# Shaping a minibinder against a rotifer ADP-ribosyltransferase

A tryptophan in a loop of the NAD(P)(+)--arginine ADP-ribosyltransferase from Rotaria socialis offers a broad, hydrophobic landmark, and our 89-residue minibinder lays its first helix against it. Nothing here was measured in a lab: structures and outcomes alike come from computer prediction.

Target sequence: MEFFMRRDELKQRAYTGIAYRGITLSINELDIYKRAVRNESKGVLNFKSFSSASRDPMIALRFATKYPPKENEKIVLFIFEIYAATPTVFSIENISYFPHEREVLILPGSLFIIDSVEENLSMNITTVHLTHWEVPVPFLTKIHQTFRCGKRRFLS

Starting binder: DEMKLIFLVILSLIRSQVEPDNQIAFLDWEDLGNGKLSATIKDANEEVVLELEIEYDPNSPESPDEIMVDGLLDNADEIIEAYKEKLAQ

Co-folded model of the target and the binder:
């Protein structure tokens, strides 16, 4: 995993398109996503750690079913739409140990709008549609000033 | 409404100081007029975590949306503590 590559090296790998991630969620966790859409308050998903996704939905589903789901868990397919090149989403297919996985890397701090949650009862799969979103620069500056320098408070 | 997304991003970042995983935040807010905004901060179950009243100068050129952003950020520590208390239940 090459997440510490320089920014200029990563620009050539910026990904636009659709990526998929398969996961299991409890019914209660899935309901949180449903309520984020249904209340007409579009929910924003903020990724705190690396998220590995694939350009191939069948590969993503295979990872979601690698272990049997527990009782009261659902198989969920996240569908990420990345409409423009972004500094936080990259195709790493050509440098991955497993190039057949067609991997797309989503970095921490990536933000996605929750557009819809759709259940396919015949296949017992739930899809969650997510669209990448970026904070406008004036507000991003205010946010960074509040959160980015917590550890510097010890270095007076 | 893009400003609602910004509010939710701010709350998501505040909540992430308490919980390490990916976050979805819920917020109700209203400009009450006469220099007051009301913000009801909720957890993932939509249960109330904290109710804030944000005071502003009604003659200020700032929009209610900008005042809301500043209000959430200025009260971030109080919101963090409220999430911690809710989580400890």
């Amino acid at each position: 995993m090459e997440f510490f590559m320089r920014r200029d090296e990563l620009k050539q790998r910026a990904y636009t398109g659709i990526a998929y991630r398969g996961i299991t969620l409890s019914i209660n966790e899935l309901d949180i996503y449903k309520r984020a859409v249904r209340n007409e308050s579009k929910g924003v998903l903020n990724f705190k750690s690396f998220s590995s996704a694939s350009r191939d939905p069948m590969i993503a589903l295979r990872f979601a079913t690698k272990y049997p789901p527990k009782e009261n868990e659902k198989i969920v397919l996240f569908i990420f739409e990345i409409y423009a090149a972004t500094p936080t989403v990259f195709s790493i297919e050509n440098i991955s140990y497993f190039p057949h996985e067609r991997e797309v890397l989503i970095l921490p701090g990536s933000l996605f709008i929750i557009d819809s949650v759709e259940e396919n009862l015949s296949m017992n799969i739930t899809t969650v549609h997510l669209t990448h979103w970026e904070v406008p620069v004036p507000f991003l500056t205010k946010i960074h000033q509040t959160f980015r320098c917590g550890k510097r408070r010890f270095l007076s | 409404d893009e400003m609602k997304l910004i509010f939710l991003v701010i709350l998501s970042l505040i909540r992430s100081q308490v919980e390490p995983d990916n976050q979805i935040a819920f917020l109700d807010w209203e400009d009450l007029g006469n220099g007051k905004l009301s913000a009801t901060i909720k957890d993932a179950n939509e249960e109330v975590v904290l109710e804030l009243e944000i005071e502003y100068d009604p003659n200020s050129p700032e929009s209610p949306d900008e005042i809301m952003v500043d209000g959430l950020l200025d009260n971030a520590d109080e919101i963090i503590e409220a999430y911690k208390e809710k989580l400890a239940q």

That tryptophan is the target's W133, met by the binder's L5, I6 and V9. The binder's second helix lies against the target's F139, K142 and T146, while its loops and first strand reach the target's L45–K48 stretch and the helix carrying I32 and R35. All edits are in the binder, each made on the best design so far and judged against it.

## The binder's loops and their helical neighbors

If we introduce N22S, what we see is looser predicted binding. The binder's N22 rests on the target's L45 and F47 and hydrogen-bonds to the K48 backbone. Serine may be too short to do this, though the mutant's placement is too uncertain to tell.

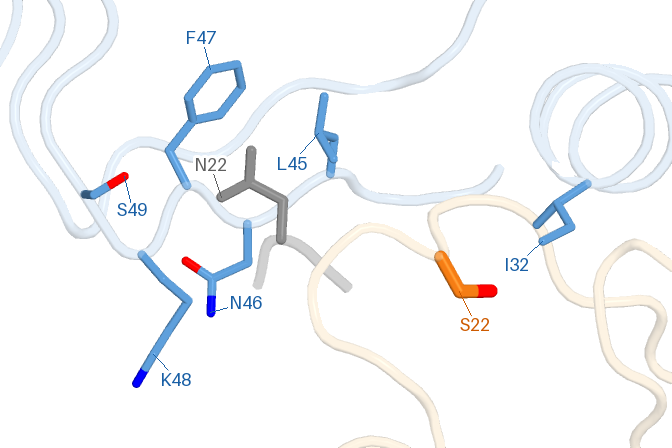
N22S laid onto the earlier pose near L45, F47 and K48, with the old side chain gray, the new one orange and target residues blue. Only one of the repeated predictions is pictured each time, with dashes for its possible hydrogen bonds; only those that persist from model to model count as bonds in the text.

Our model suggests that S12I/A44L enhances recognition of the target. In the first helix, I12 trades serine's hydrogen bond to the target's N46 for packing against V44 and N46. The loop residue L44, like alanine, touches the target's I32 and bonds through its backbone to R35. The binder's Q23 also settles against the target's L45 and N46. Added hydrophobic surface may help, and both edits are carried forward.

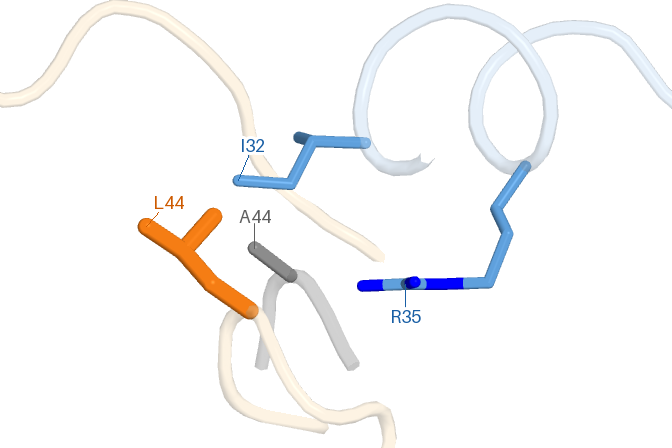
A44L beside the target's I32 and R35.

For L8F/Q23E, the computed result is a large loss in binding. The binder's L8 only grazes the target's K42–V44, whereas Q23 hydrogen-bonds to the target's N46, including backbone to backbone. The mutant finds no reliable pose, and either edit could be responsible.

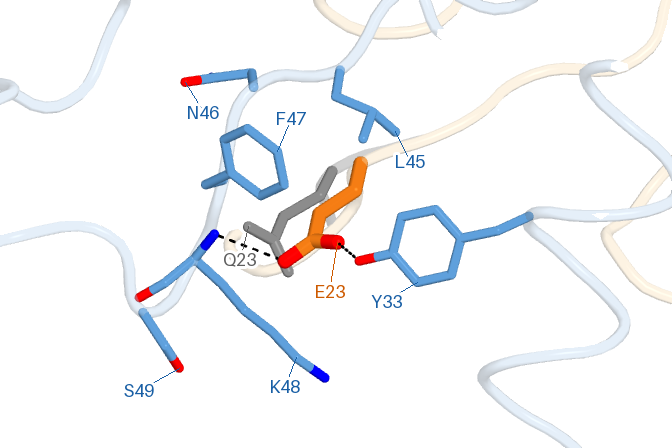
Q23E near the target's L45, N46 and K48.

With Q23K/L73I, we should expect much looser binding. Lysine puts a charge at that same loop position, and isoleucine changes the branching where the second helix leans on the target's K142 and T146. The model again cannot place the binder convincingly, so the cause stays open.

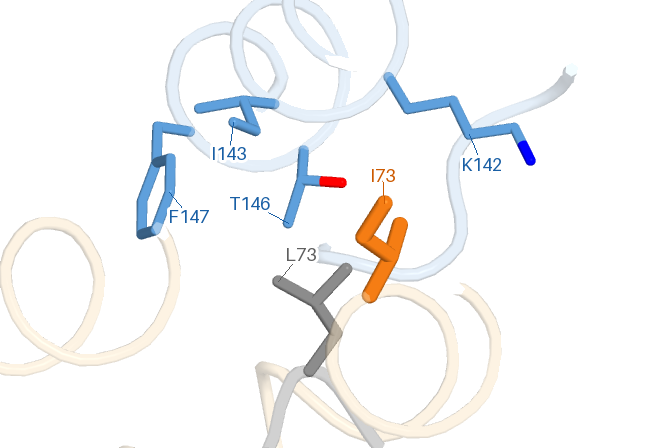
L73I near the target's K142, T146 and F147.

The model suggests that L44F/V69H greatly hinders recognition. A ring replaces the leucine on the target's I32, and a polar histidine replaces the valine on its F139. Either might fit poorly, but there is no trustworthy pose to inspect.

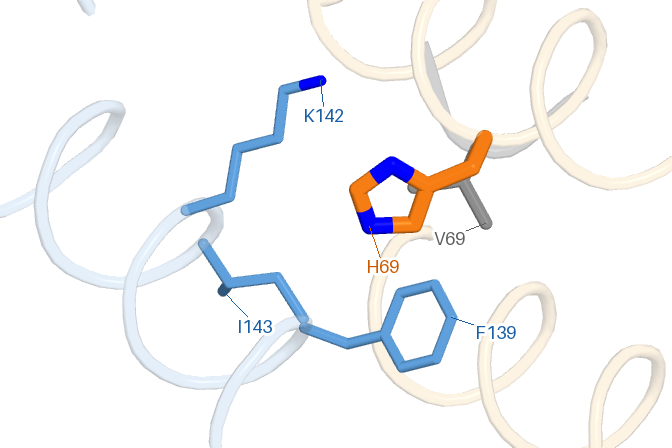
V69H beside the target's F139, K142 and I143.

Examining L44Y alone, we find a loss in predicted binding. Tyrosine keeps the contacts with the target's I32 and R35, but the binder's F26 leaves I32 and its L5 leaves K42, while its I24 gains A36. The bulky ring may be nudging the binder out of position.

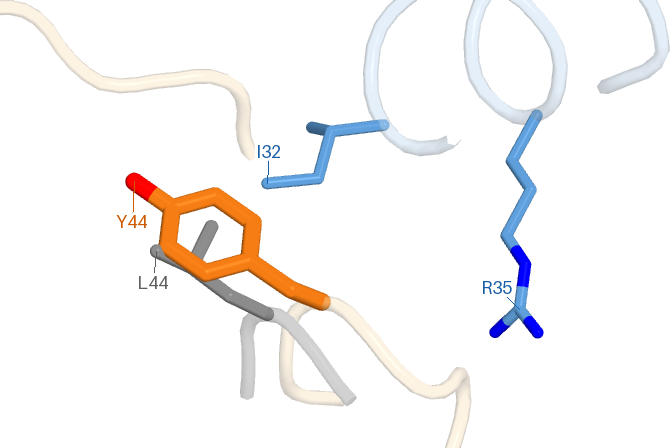
L44Y beside the target's I32 and R35.

## The first helix and the loop after it

If we introduce I6Q, predicted binding loosens. The binder's I6 nestles among the target's W133, P136 and F139, which offer an amide few hydrogen-bonding partners. That mismatch is a plausible cause, although the mutant's pose is unresolved.

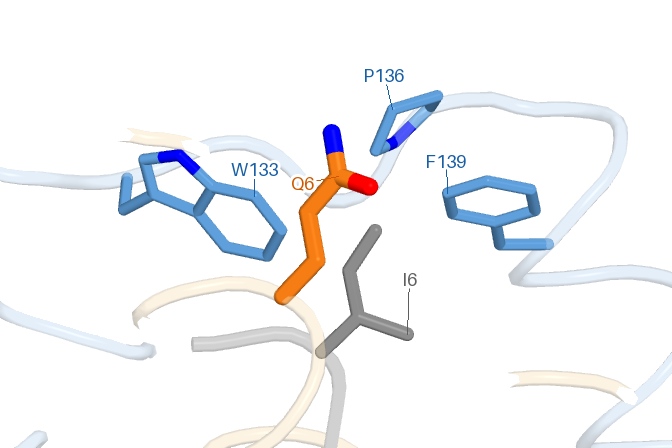
I6Q among the target's W133, P136 and F139.

Our model suggests that L13I/T40I greatly enhances recognition. In the first helix, I13 meets the target's F147 just as leucine did, and position 40, in the binder's second strand, makes no lasting target contact before or after. The contacts do not explain the gain or assign it to either edit. Both are kept.

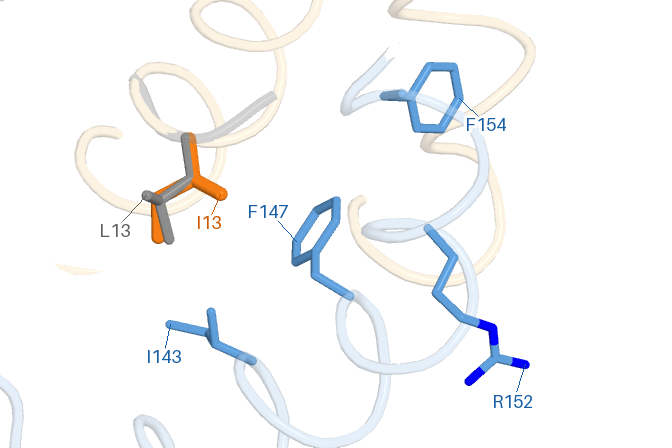
L13I near the target's I143, F147 and F154.

For Q23E by itself, the result is a large loss in computed binding. Glutamate lies against the target's L45 and N46 but gives up the hydrogen bonds to N46, and the binder's E46 loses a salt bridge to the target's R38. Unlike glutamine, a charged glutamate side chain cannot donate to a backbone carbonyl, and it may unsettle the loop's own backbone pairing.

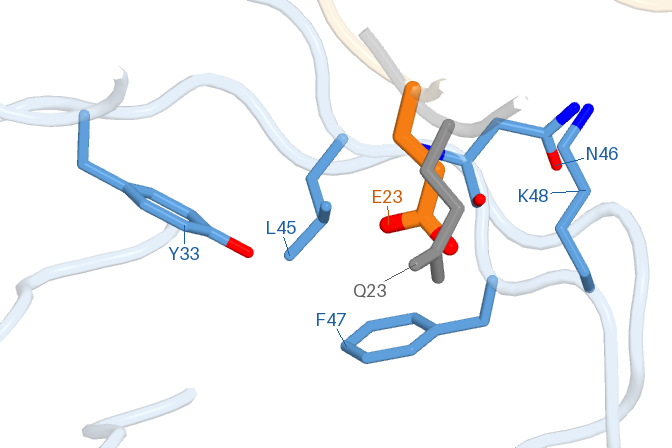
Q23E beside the target's L45, N46 and F47.

Introduce L8M, and we expect much looser binding. The binder's L8 now sits against the target's V44, while methionine merely brushes V44 and K42. A branched, less flexible side chain may fill this spot better, though the contact change is small for such a loss.

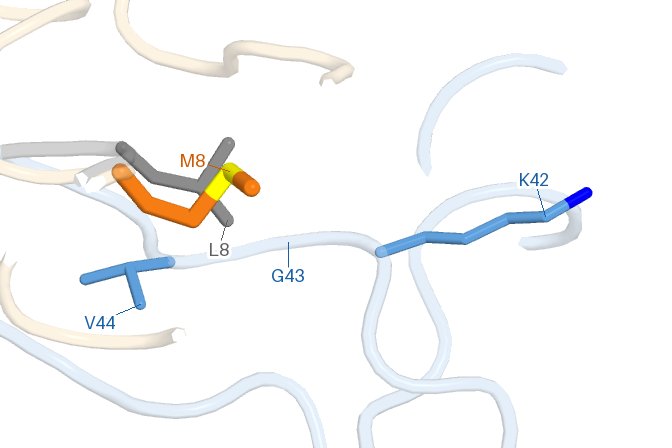
L8M near the target's K42, G43 and V44.

The model suggests that Q23P/L44S severely hinders recognition. Proline, which has no backbone NH, touches the target's L45 but loses the bonds to N46. Serine preserves position 44's contacts. The binder's L5 and L8 slip off the target's V44, and new hydrogen bonds to its K48 and N39 evidently do not compensate.

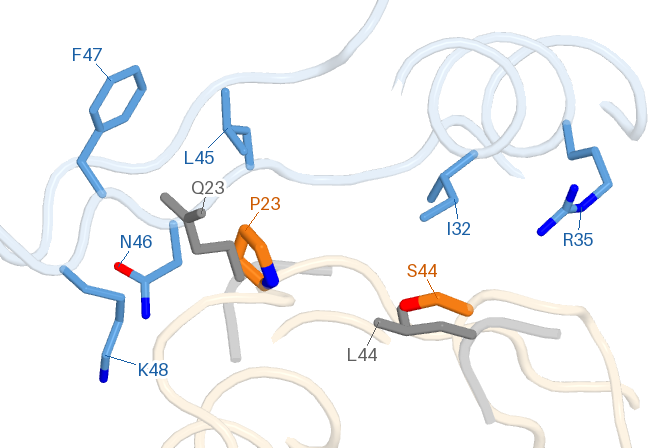
Q23P/L44S with the target's I32, R35, L45 and N46.

For the reversion I12S, predicted binding is on a par with the best design so far. Serine recovers its hydrogen bond to the target's N46 in place of packing on V44 and N46, so either chemistry seems to serve. This hints that A44L drove their shared gain, though the background has since changed. I12 stays.

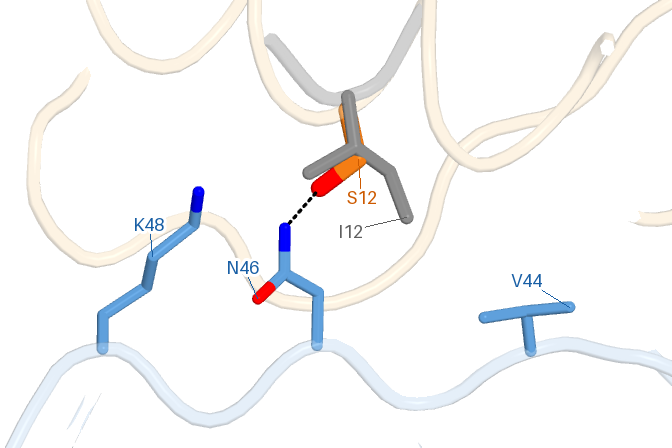
I12S near the target's V44, N46 and K48.

## The helix ends and the first strand

If we introduce E2L/I80L, we see much looser binding in the prediction. The binder's E2 only skims the target's W133 and P136, and I80 has no regular partner. The new leucines reach the target's P136 and F154, respectively, but the binder's E46 loses its salt bridge to R38. Extra hydrophobic contact is no guarantee of improvement.

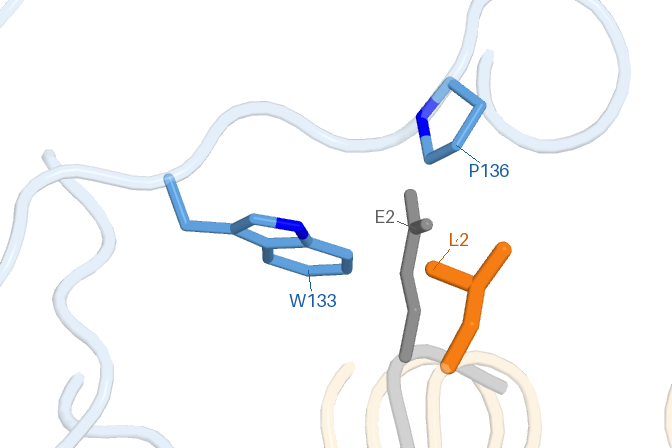
E2L near the target's W133 and P136.

Our model suggests that E2G strongly hinders recognition. Glycine makes no sustained contact, the binder's L5 leaves the target's V44, and its E46 stops packing on R35, although its Q17 gains F147. Both mutants at position 2 remove an acid near the helix's N-terminus, where negative charge is often stabilizing, so the effect may be indirect.

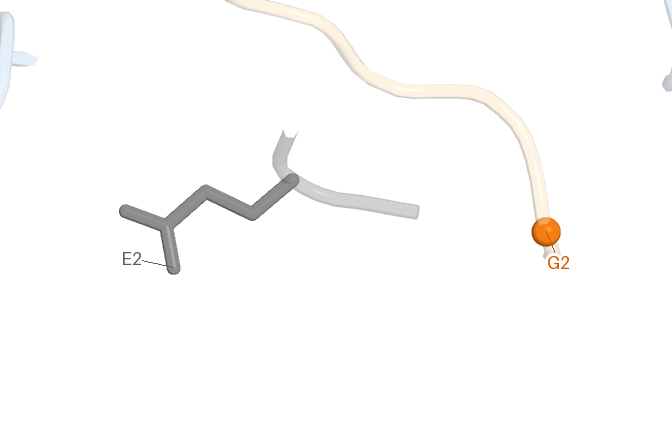
E2G with the old binder laid onto the new pose and no target residue close enough to draw.

Examining F26Q, we find a large loss in predicted binding. From the binder's first strand, F26 covers the target's I32, R35 and A36, whereas glutamine hardly reaches R35. The target's V44 and R38 also lose contacts. This helical face probably needs a broad nonpolar partner.

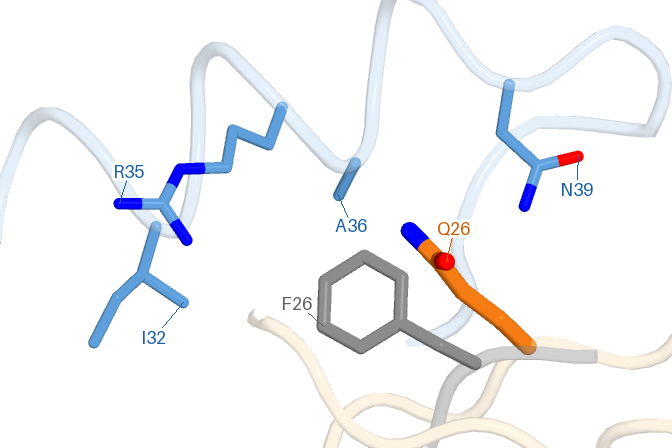
F26Q facing the target's I32, R35 and A36.

## The loops and the second helix

With Q23G, predicted binding holds steady. Glycine gives up the side-chain contacts yet keeps the backbone-to-backbone hydrogen bond with the target's N46. Glutamate and proline both lost that bond, which suggests it matters more than the glutamine itself. Q23 is retained.

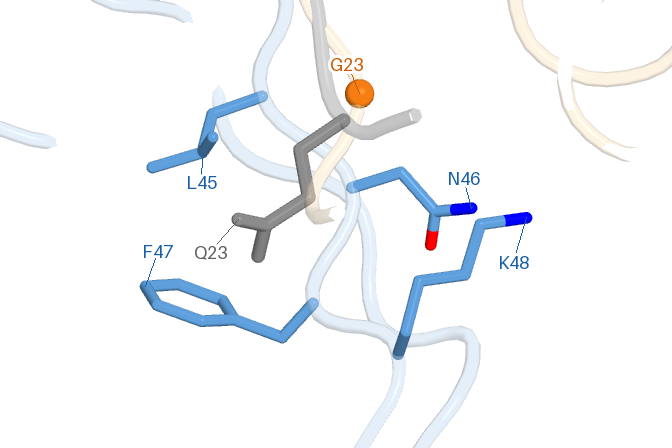
Q23G beside the target's L45, N46 and F47.

The model suggests that L44Q/A76Y greatly hinders recognition. Glutamine keeps the contacts with the target's I32 and R35, and tyrosine extends the second helix's reach from the target's F147 to T146. However, the binder's Q23 loses its backbone pairing, and its L8 leaves the target's V44. Either edit could have shifted the binder.

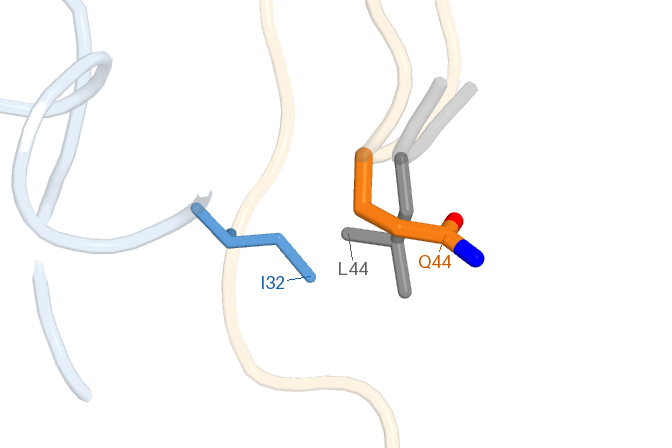
L44Q beside the target's I32.

For D21E, the result is a gain in predicted binding, and the edit is kept. Either acid in this loop makes only glancing contact with the target's K48, but the binder's S16 now hydrogen-bonds to that lysine, while its I24 leaves the target's Y33 and L45. The longer acid may help position K48, though no direct salt bridge appears.

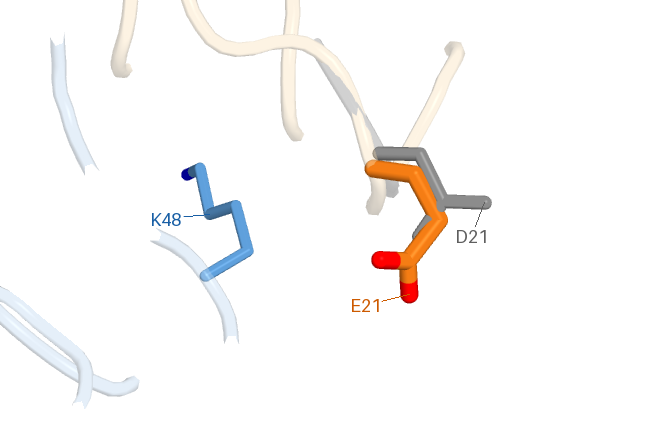
D21E near the target's K48.

## The interface as a whole

The best design overall carries S12I/L13I/D21E/T40I/A44L. Its interface is modelled with confidence, and its predicted binding is far better than the starting binder's.

Final binder: DEMKLIFLVILIIIRSQVEPENQIAFLDWEDLGNGKLSAIIKDLNEEVVLELEIEYDPNSPESPDEIMVDGLLDNADEIIEAYKEKLAQ

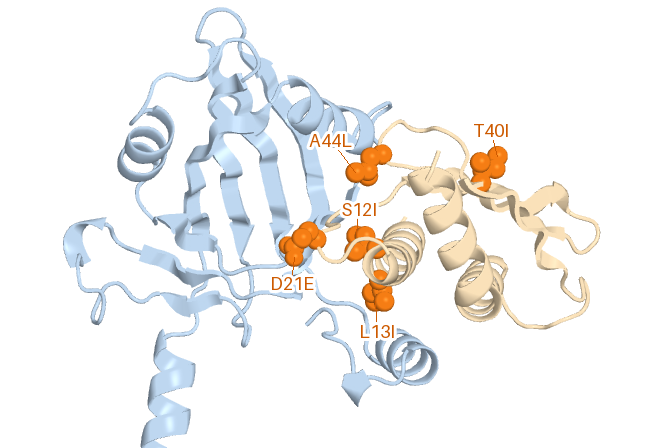
The final complex, with the target pale blue, the binder pale orange and side chains that differ from the start as orange spheres.

The predictions favor a hydrophobic first helix, with the binder's L5, I6 and V9 around the target's W133, leucine at 8 against its V44, and I13 and I14 against its F147. Binder position 12 accepts isoleucine or serine. On the target's I32–R35 face, they favor phenylalanine at binder position 26 and leucine over tyrosine at 44. The binder's V69 and L73 also cover the target's helix around F139 and K142, though neither was edited alone.

Among polar features, the predictions favor backbone pairing between binder position 23 and the target's N46, which glutamine and glycine both allow. They also favor glutamate at binder positions 2 and 21, and asparagine over serine at 22. The final model has salt bridges from the binder's E46 to the target's R35 and R38, and from its D70 to K142. Avoid polar replacements at binder positions 6 and 26, methionine at 8, glycine at 2, and glutamate, or probably lysine or proline, at 23.